The target is the SRPBCC domain-containing protein from Rothia.

Target sequence: MSSLFSHQIDETPAPETVAPPESRTGLWIESELSPAELWQAFTEYTHLWWSVDLRSSHEAHVEIGDELLIEETAEGELQPLAQVVHLVPLDVVAVQPLEGVLNGAFDGGLSFTFDEEDERSIVEISSDVIKPQDIEPDAELGVFEHDKDAAQQLLGSFARFIGTEVKEG

Starting minibinder sequence: SYIEKLKKNKEIRIKFLKNLVRFLGKPEGIDFLISTFEALEKYFDSEEEREELVREFIEAIEEYLKNQ

Predicted starting complex, target first:
């Protein structure tokens, strides 16, 4: 316990004097696994749970490396899928996909944030958009809905791997 | 990890570099490509290995530009 005073600070609202992004998905999972176990499952066993629908073939394997989200194809070749933008243990995995990979989903970014609430571990998926401030009433909503289906599939694959289910807020 | 495969297998490394340099065709791709290549160099411990990696990278870039 490094500081009990920090515990009360965590209840203080963060300053939000700038308009927050409005383009996050509301998809997450809850798990009884410890944060370390959940992080290990996510980052070290990625090849076991990554959605088959988001791969070049059933036999391809996806790995989260320090610099690249990468696929080893059935032929043994290494195909970069995305730049790893953030990889912070127990906190965040964020990637920026190459155009046209992952079935054209997540072109604006793909992130998984890790948290803990009420002694349950949480992973939330989000798909950032390039121009959230340019949202016309109907023009950009289809992109969010397209990414949301892929996000449900991807987080759902992880949920099944660890024995839980995706929740939607 | 894929780094060990890249270090051990020249054919896989060359194909990987060929795919990686396709970032040259994207708006911010040069910065990504340079950053990624610099990170990859760190995993190659000897000066001889790094020099070979640089030559392979340059050849991948030249092939990409020639085919544009």
């Amino acid at each position: 316990m490094s500081s009990l005073f920090s515990h009360q600070i965590d209840e203080t609202p963060a300053p939000e004097t700038v308009a927050p992004p409005e383009s996050r998905t509301g998809l997450w999972i809850e798990s009884e696994l410890s944060p370390a176990e959940l992080w290990q499952a996510f980052t070290e066993y990625t090849h076991l749970w990554w959605s088959v629908d988001l791969r070049s073939s059933h036999e391809a394997h996806v790995e989260i490396g320090d610099e690249l989200l990468i696929e080893e194809t059935a032929e043994g070749e290494l195909q970069p899928l995305a730049q790893v933008v953030h990889l912070v243990p127990l906190d965040v995995v964020a990637v920026q996909p190459l155009e046209g990979v992952l079935n054209g989903a997540f072109d604006g970014g793909l992130s998984f944030t890790f948290d803990e609430e009420d002694e349950r571990s949480i992973v939330e998926i989000s798909s950032d958009v390039i121009k959230p401030q340019d949202i016309e009433p109907d023009a950009e909503l289809g992109v969010f809905e397209h990414d949301k289906d892929a996000a449900q599939q991807l987080l759902g694959s992880f949920a099944r791997f660890i024995g839980t289910e995706v929740k939607e807020g | 990890s894929y780094i060990e495969k890249l270090k051990k297998n020249k054919e896989i490394r060359i194909k990987f570099l060929k795919n990686l340099v396709r970032f040259l065709g994207k708006p911010e791709g040069i910065d990504f490509l340079i950053s990624t290549f610099e990170a990859l160099e760190k995993y190659f411990d000897s000066e001889e290995e790094r020099e070979e990696l640089v030559r392979e990278f340059i050849e991948a870039i030249e092939e990409y530009l020639k085919n544009q």

All structures and binding outcomes here come from computation rather than experiment.

## Candidate 1: K5->L + K15->L

Binder K5 forms a salt bridge with target E72 and touches L78, while binder K15 pairs with target E77. The double variant probably binds less strongly, so the starting design remains the current lead. The variant has no reliable modelled pose. Losing positive charge beside an acidic surface may hurt, but the two changes cannot be separated.

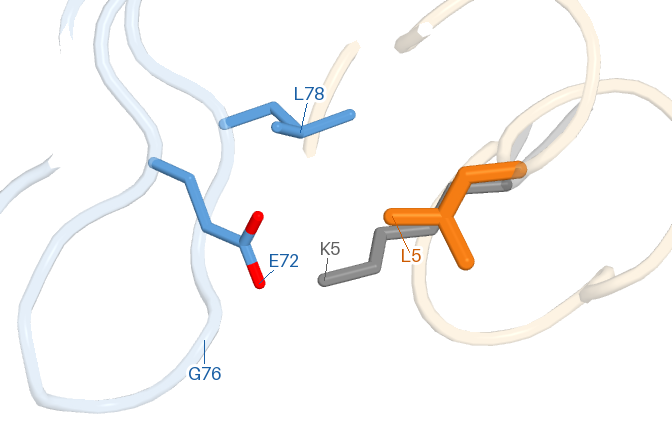
K5->L near target E72, G76 and L78, with the old side chain gray, the new one orange and target residues blue. These views use one predicted model apiece and draw its polar contacts as dashes; the text goes by what most predictions agree on, which may be fewer bonds.

## Candidate 2: F23->Q

Binder F23, in helix 2, rests against target loop residue L98. Compared with the current lead, F23->Q is predicted to enhance affinity and is carried forward. Glutamine keeps that contact, reaches target E99 and hydrogen bonds to its backbone. A polar side chain seems to suit this loop better than an aromatic ring.

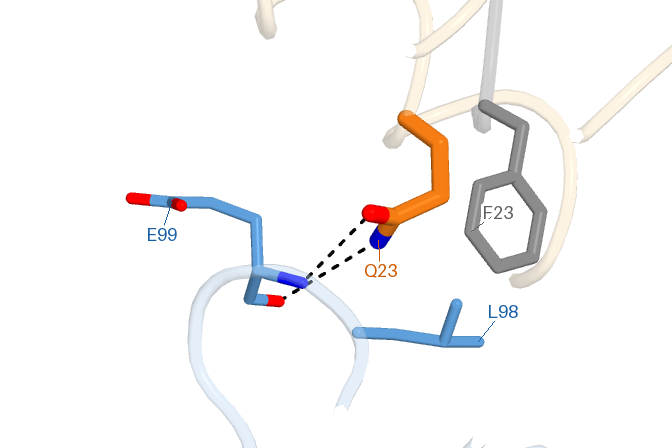
F23->Q beside target L98 and E99.

## Candidate 3: F16->V + L20->V

In helix 2, binder F16 lies against target strand residues L68, I70, L78 and P80, and binder L20 also meets P80. Together the changes make the predicted interaction far weaker and are dropped. No dependable pose emerges, and the shorter valines plausibly leave this hydrophobic patch poorly covered.

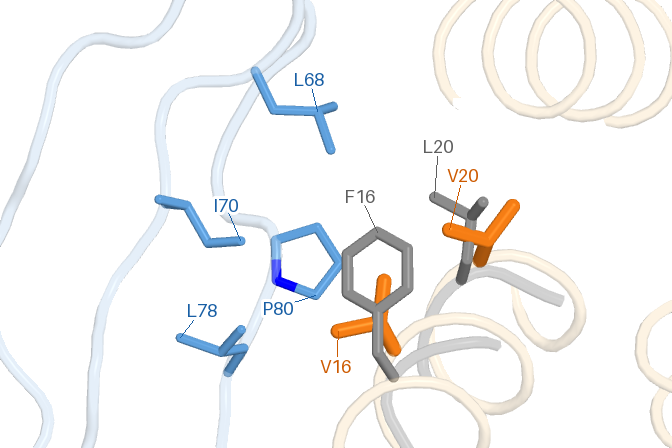
F16->V + L20->V laid onto the current lead's pose, with target L68, I70, L78 and P80.

## Candidate 4: Q23->T

Binder Q23 touches target L98 and E99 and bonds to the E99 backbone. Incorporating Q23->T is expected to leave affinity about the same, so glutamine stays. Threonine only grazes target L98, which suggests that polarity here matters more than that particular hydrogen bond.

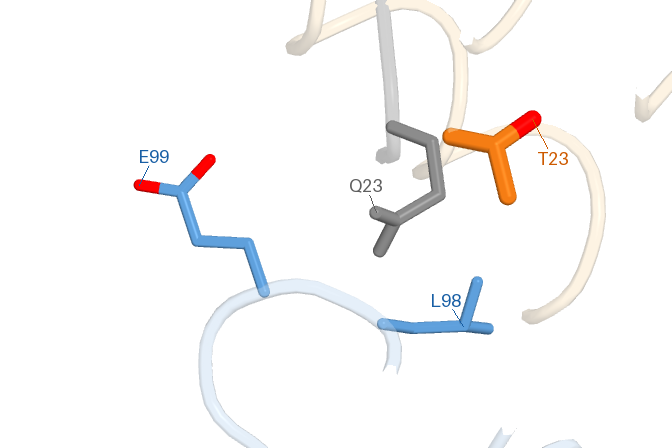
Q23->T beside target L98 and E99.

## Candidate 5: Y2->W

Binder Y2, in helix 1, contacts target L68, I70 and L78 and hydrogen bonds to the L68 backbone. When Y2->W is modelled, the complex is destabilized, and the change is set aside. The new contacts are uncertain, but the larger indole ring may be hard to fit against these strands.

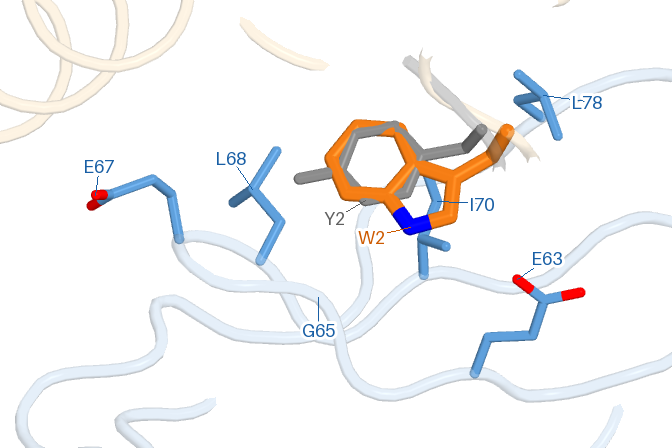
Y2->W among target residues including L68, I70 and L78.

## Candidate 6: F16->H + S35->V

Binder F16 covers the target's hydrophobic patch, while binder S35, in helix 3, just brushes target Q83. After both changes, the binder is predicted to show a large loss in affinity, and neither is kept. It cannot be placed with confidence. A polar histidine on a nonpolar surface is a likely cause, though the valine may contribute.

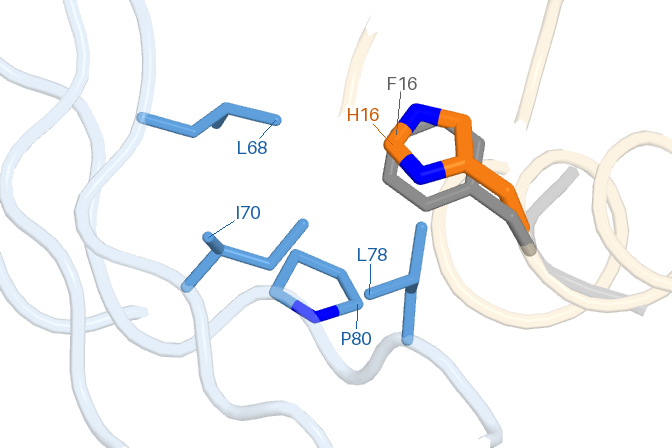
F16->H laid onto the current lead's pose, with target L68, I70, L78 and P80.

## Candidate 7: S35->L + Y43->R

In helix 3, binder S35 lightly touches target Q83, and binder Y43 skims target D66 and E67. The double variant probably binds about as strongly as the current lead, which stays.

The leucine reaches target P132, and the arginine forms a salt bridge with target E67. Binder Y2 gains contacts with target G65 and E67, and binder K5 bonds to the target G76 backbone, while binder A39 loses target E67. These contacts do not explain the tie.

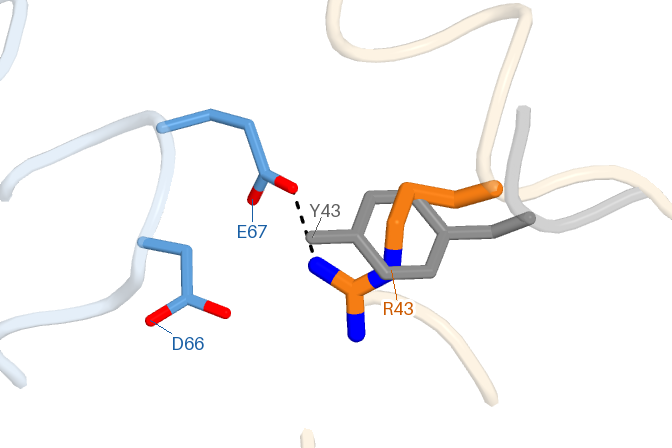
Y43->R beside target D66 and E67.

## Candidate 8: Y2->A + K5->Q

Binder Y2 sits on target L68, I70 and L78 and bonds to the L68 backbone, while binder K5 pairs with target E72. Together the changes are predicted to enhance affinity greatly, and this candidate becomes the current lead.

The alanine still touches target I70 and L78, and its backbone hydrogen bonds to target E63. The glutamine lies against target L78. Elsewhere, binder F16 gains target Q79, and binder E28 and F32 engage target E99, the former through a backbone hydrogen bond. Binder F16 and T36 lose target L68, and binder F32 loses target Q83. Less bulk on helix 1 may let the whole binder settle differently, although neither change can take sole credit.

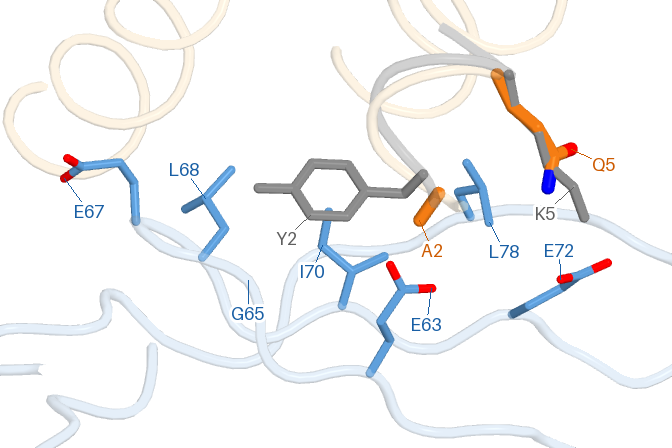
Y2->A + K5->Q with target residues including E63, L68, I70, E72 and L78.

## Candidate 9: Q23->I + K42->Y

Binder Q23 meets the target loop at L98 and E99, and binder K42, in helix 3, forms a salt bridge with target E67. Relative to the current lead, the pair makes the computed interaction far weaker and is discarded.

The isoleucine contacts target V101 instead, and the tyrosine touches target E67 without a charge pair. Binder L24 and F32 gain target L98, but binder K15 loses packing with target E77, and binder K26 and E28 lose contacts with target E99. Lost polar interactions at either site could be responsible.

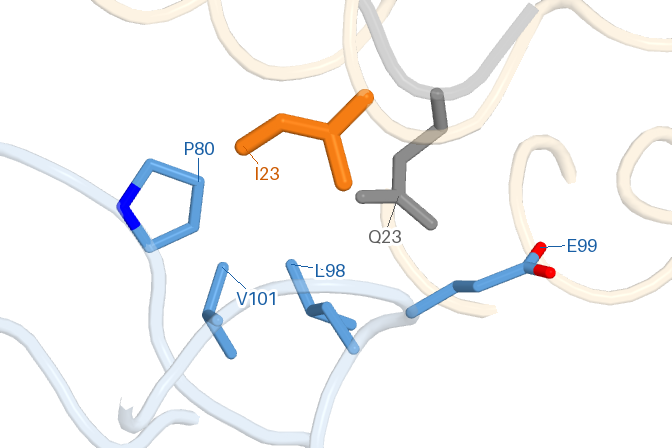
Q23->I with target P80, L98, E99 and V101.

## Candidate 10: F32->L

Binder F32, in helix 3, leans on target Q96 and E99. Incorporating F32->L is expected to boost affinity, and the change joins the current lead. Leucine keeps both partners and adds target L98, perhaps because a smaller, branched side chain fits this loop better than a flat ring.

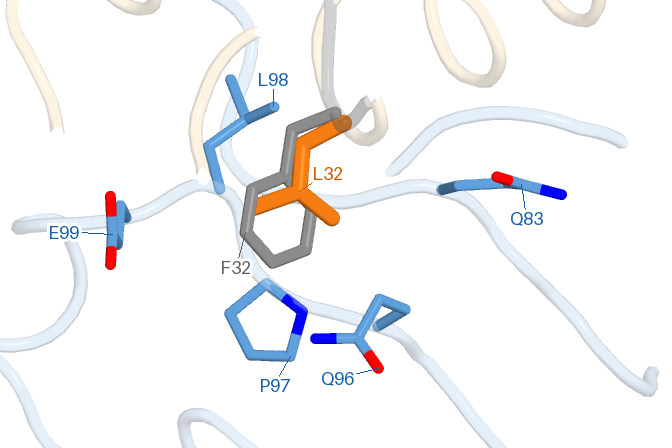
F32->L with target Q83, Q96, P97, L98 and E99.

## Candidate 11: F16->I

Binder F16 now spans target I70, L78, Q79 and P80. When F16->I is modelled, the complex is strongly destabilized, so phenylalanine stays. There is no trustworthy pose to inspect. Since isoleucine is also hydrophobic, the ring's shape and reach probably matter.

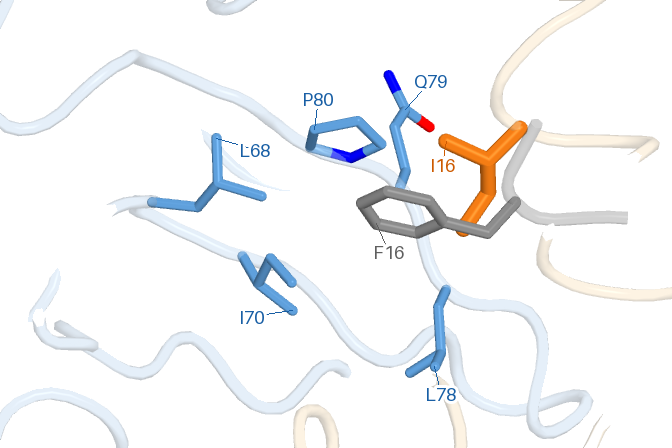
F16->I with target L68, I70, L78, Q79 and P80.

## Candidate 12: Q23->F

Binder Q23 contacts target L98 and E99, including the E99 backbone. After Q23->F, the binder is predicted to show a large loss in affinity, and the reversal is not kept. Its placement is uncertain, but the result agrees with candidate 2 and suggests that a bulky nonpolar group is unsuitable here.

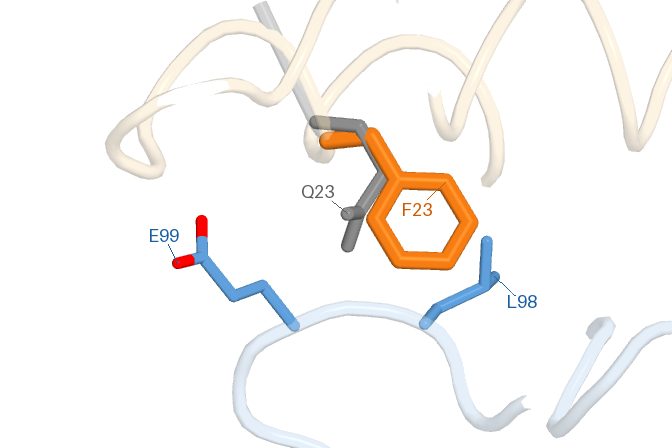
Q23->F laid onto the current lead's pose, with target L98 and E99.

## Candidate 13: F16->T

The ring of binder F16 lies across target I70, L78, Q79 and P80. The F16->T variant probably binds far less strongly and is dropped. Threonine hydrogen bonds to the target L78 backbone and touches P80, which apparently cannot replace the ring's broad nonpolar contact.

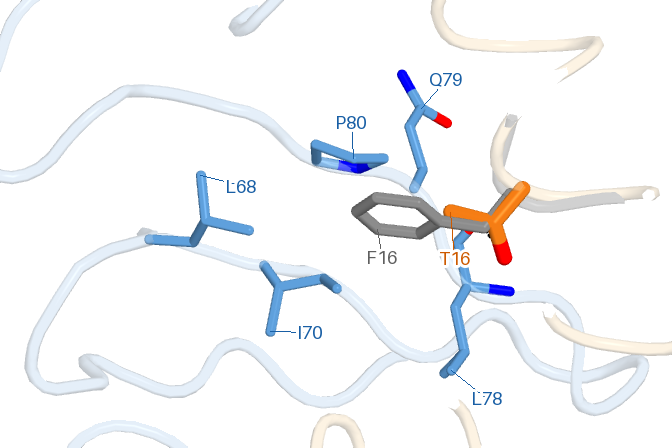
F16->T with target L68, I70, L78, Q79 and P80.

## Candidate 14: F16->Y

Binder F16 presents an unsubstituted ring to target I70, L78, Q79 and P80. Compared with the current lead, F16->Y is predicted to reduce affinity sharply and is rejected. No clear pose results. Tyrosine adds only a hydroxyl, which may lack room or a hydrogen bond partner.

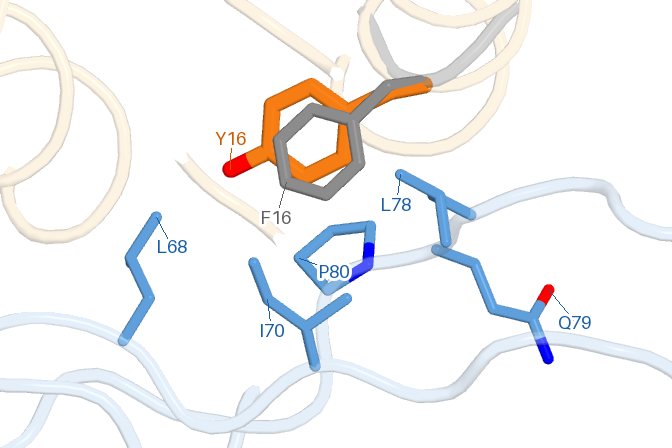
F16->Y laid onto the current lead's pose, with target L68, I70, L78, Q79 and P80.

## Candidate 15: A2->E + F16->H

Binder A2 and F16 both touch target I70 and L78, and the alanine's backbone bonds to target E63. These changes make the predicted interaction far weaker, leaving the current lead in place. The binding geometry is unresolved. Losing phenylalanine could be enough, though the new glutamate might also repel target E63.

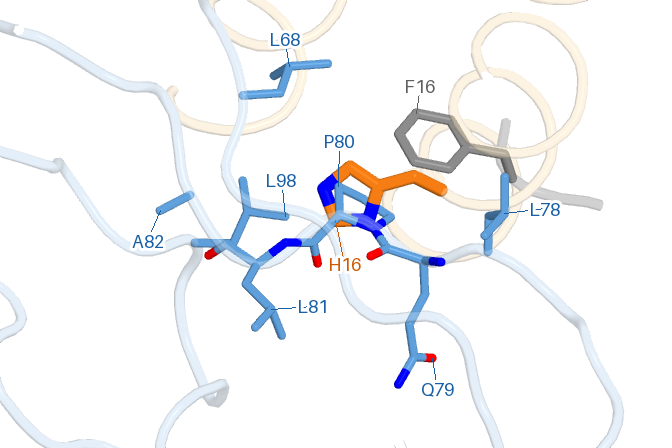
F16->H laid onto the current lead's pose, with target residues including L68, L78, Q79 and P80.

## Candidate 16: K26->H

Binder K26, in the loop after helix 2, rests against target E99. Incorporating K26->H is not expected to alter affinity appreciably, so lysine stays. Histidine keeps the contact, while binder E28 loses its backbone hydrogen bond to target E99. Neither that bond nor a full positive charge here seems essential.

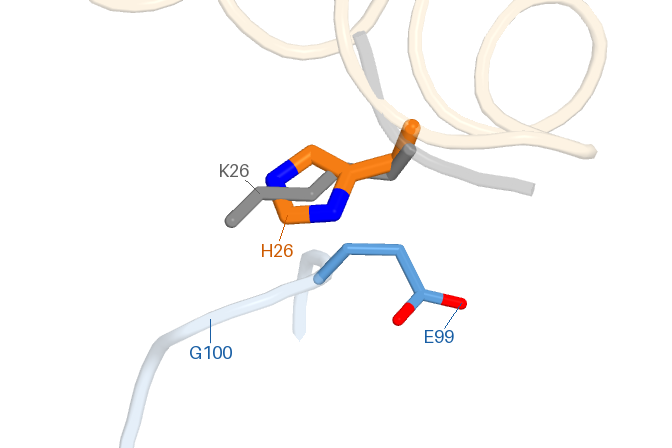
K26->H beside target E99 and G100.

## Candidate 17: Q23->M + K26->R

Binder Q23 and K26 both touch target E99, and the glutamine also bonds to its backbone and meets target L98. When the pair is modelled, the complex is greatly destabilized, and neither change is kept.

Methionine retains only target L98, while arginine contacts target E99 and G100. Binder T36 gains a hydrogen bond to target Q83, but binder L20, E28 and L32 lose contacts with target L98, E99 and Q96, respectively. Lost polarity at binder position 23 would fit the other candidates, although arginine may share the blame.

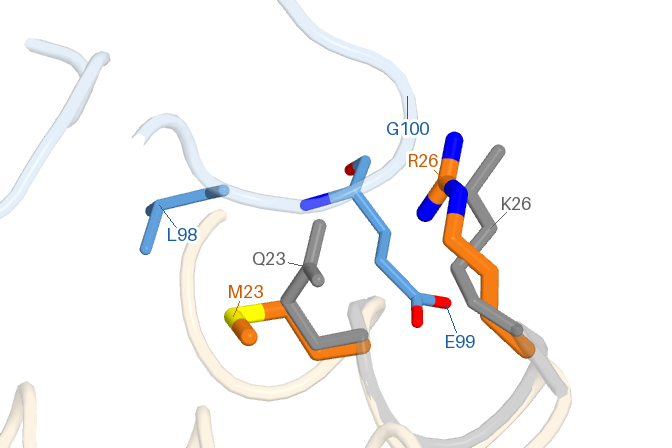
Q23->M + K26->R with target L98, E99 and G100.

## Candidate 18: A39->N

Binder A39, in helix 3, sits against target E67 and L68. After A39->N, predicted affinity is about level with the current lead, so alanine stays. Asparagine hydrogen bonds to the backbones of target E67 and V84 but no longer touches L68. The cost of stripping water from its amide may offset the new bonds.

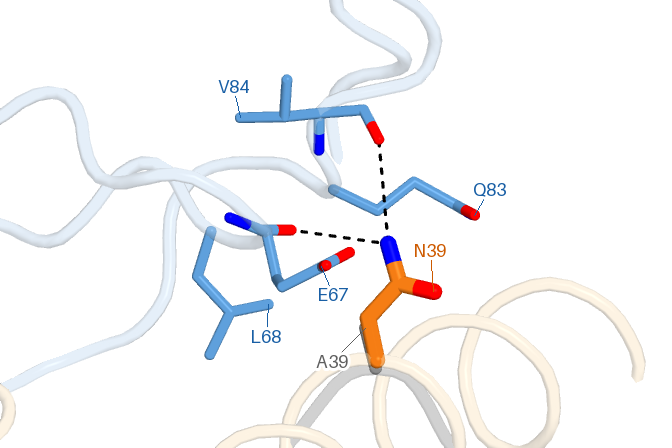
A39->N with target E67, L68, Q83 and V84.

## What the predictions favor

The best design overall is candidate 10, which carries Y2->A + K5->Q + F23->Q + F32->L and is predicted to bind far more strongly than the start, with a confidently modelled interface.

Final sequence: SAIEQLKKNKEIRIKFLKNLVRQLGKPEGIDLLISTFEALEKYFDSEEEREELVREFIEAIEEYLKNQ

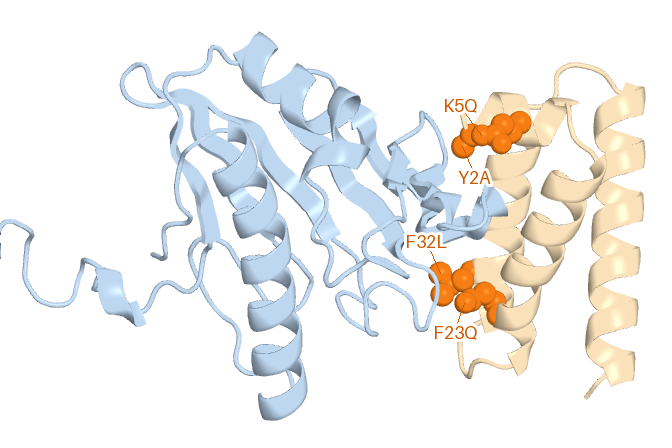
The final complex, with the target pale blue, the binder pale orange and side chains that differ from the start as orange spheres.

The predictions favor a hydrophobic center with polar edges. At the center, binder position 16 needs phenylalanine over target I70, L78, Q79 and P80, flanked by binder L6, I12 and L20. In helix 1, a small alanine at position 2 together with glutamine at position 5 is preferred.

Facing target L98 and E99, the binder does best with a polar glutamine or threonine at position 23 and leucine at position 32. Binder K15 and K42 form salt bridges with target E77 and E67, though neither is tested alone. Binder positions 26 and 39 tolerate the changes tried singly, as do 35 and 43 changed together, without predicted gain.

The predictions argue against replacing binder F16, even with isoleucine or tyrosine, and against tryptophan at position 2. At position 23, they disfavor phenylalanine and, on the evidence of paired changes, probably other hydrophobic side chains too.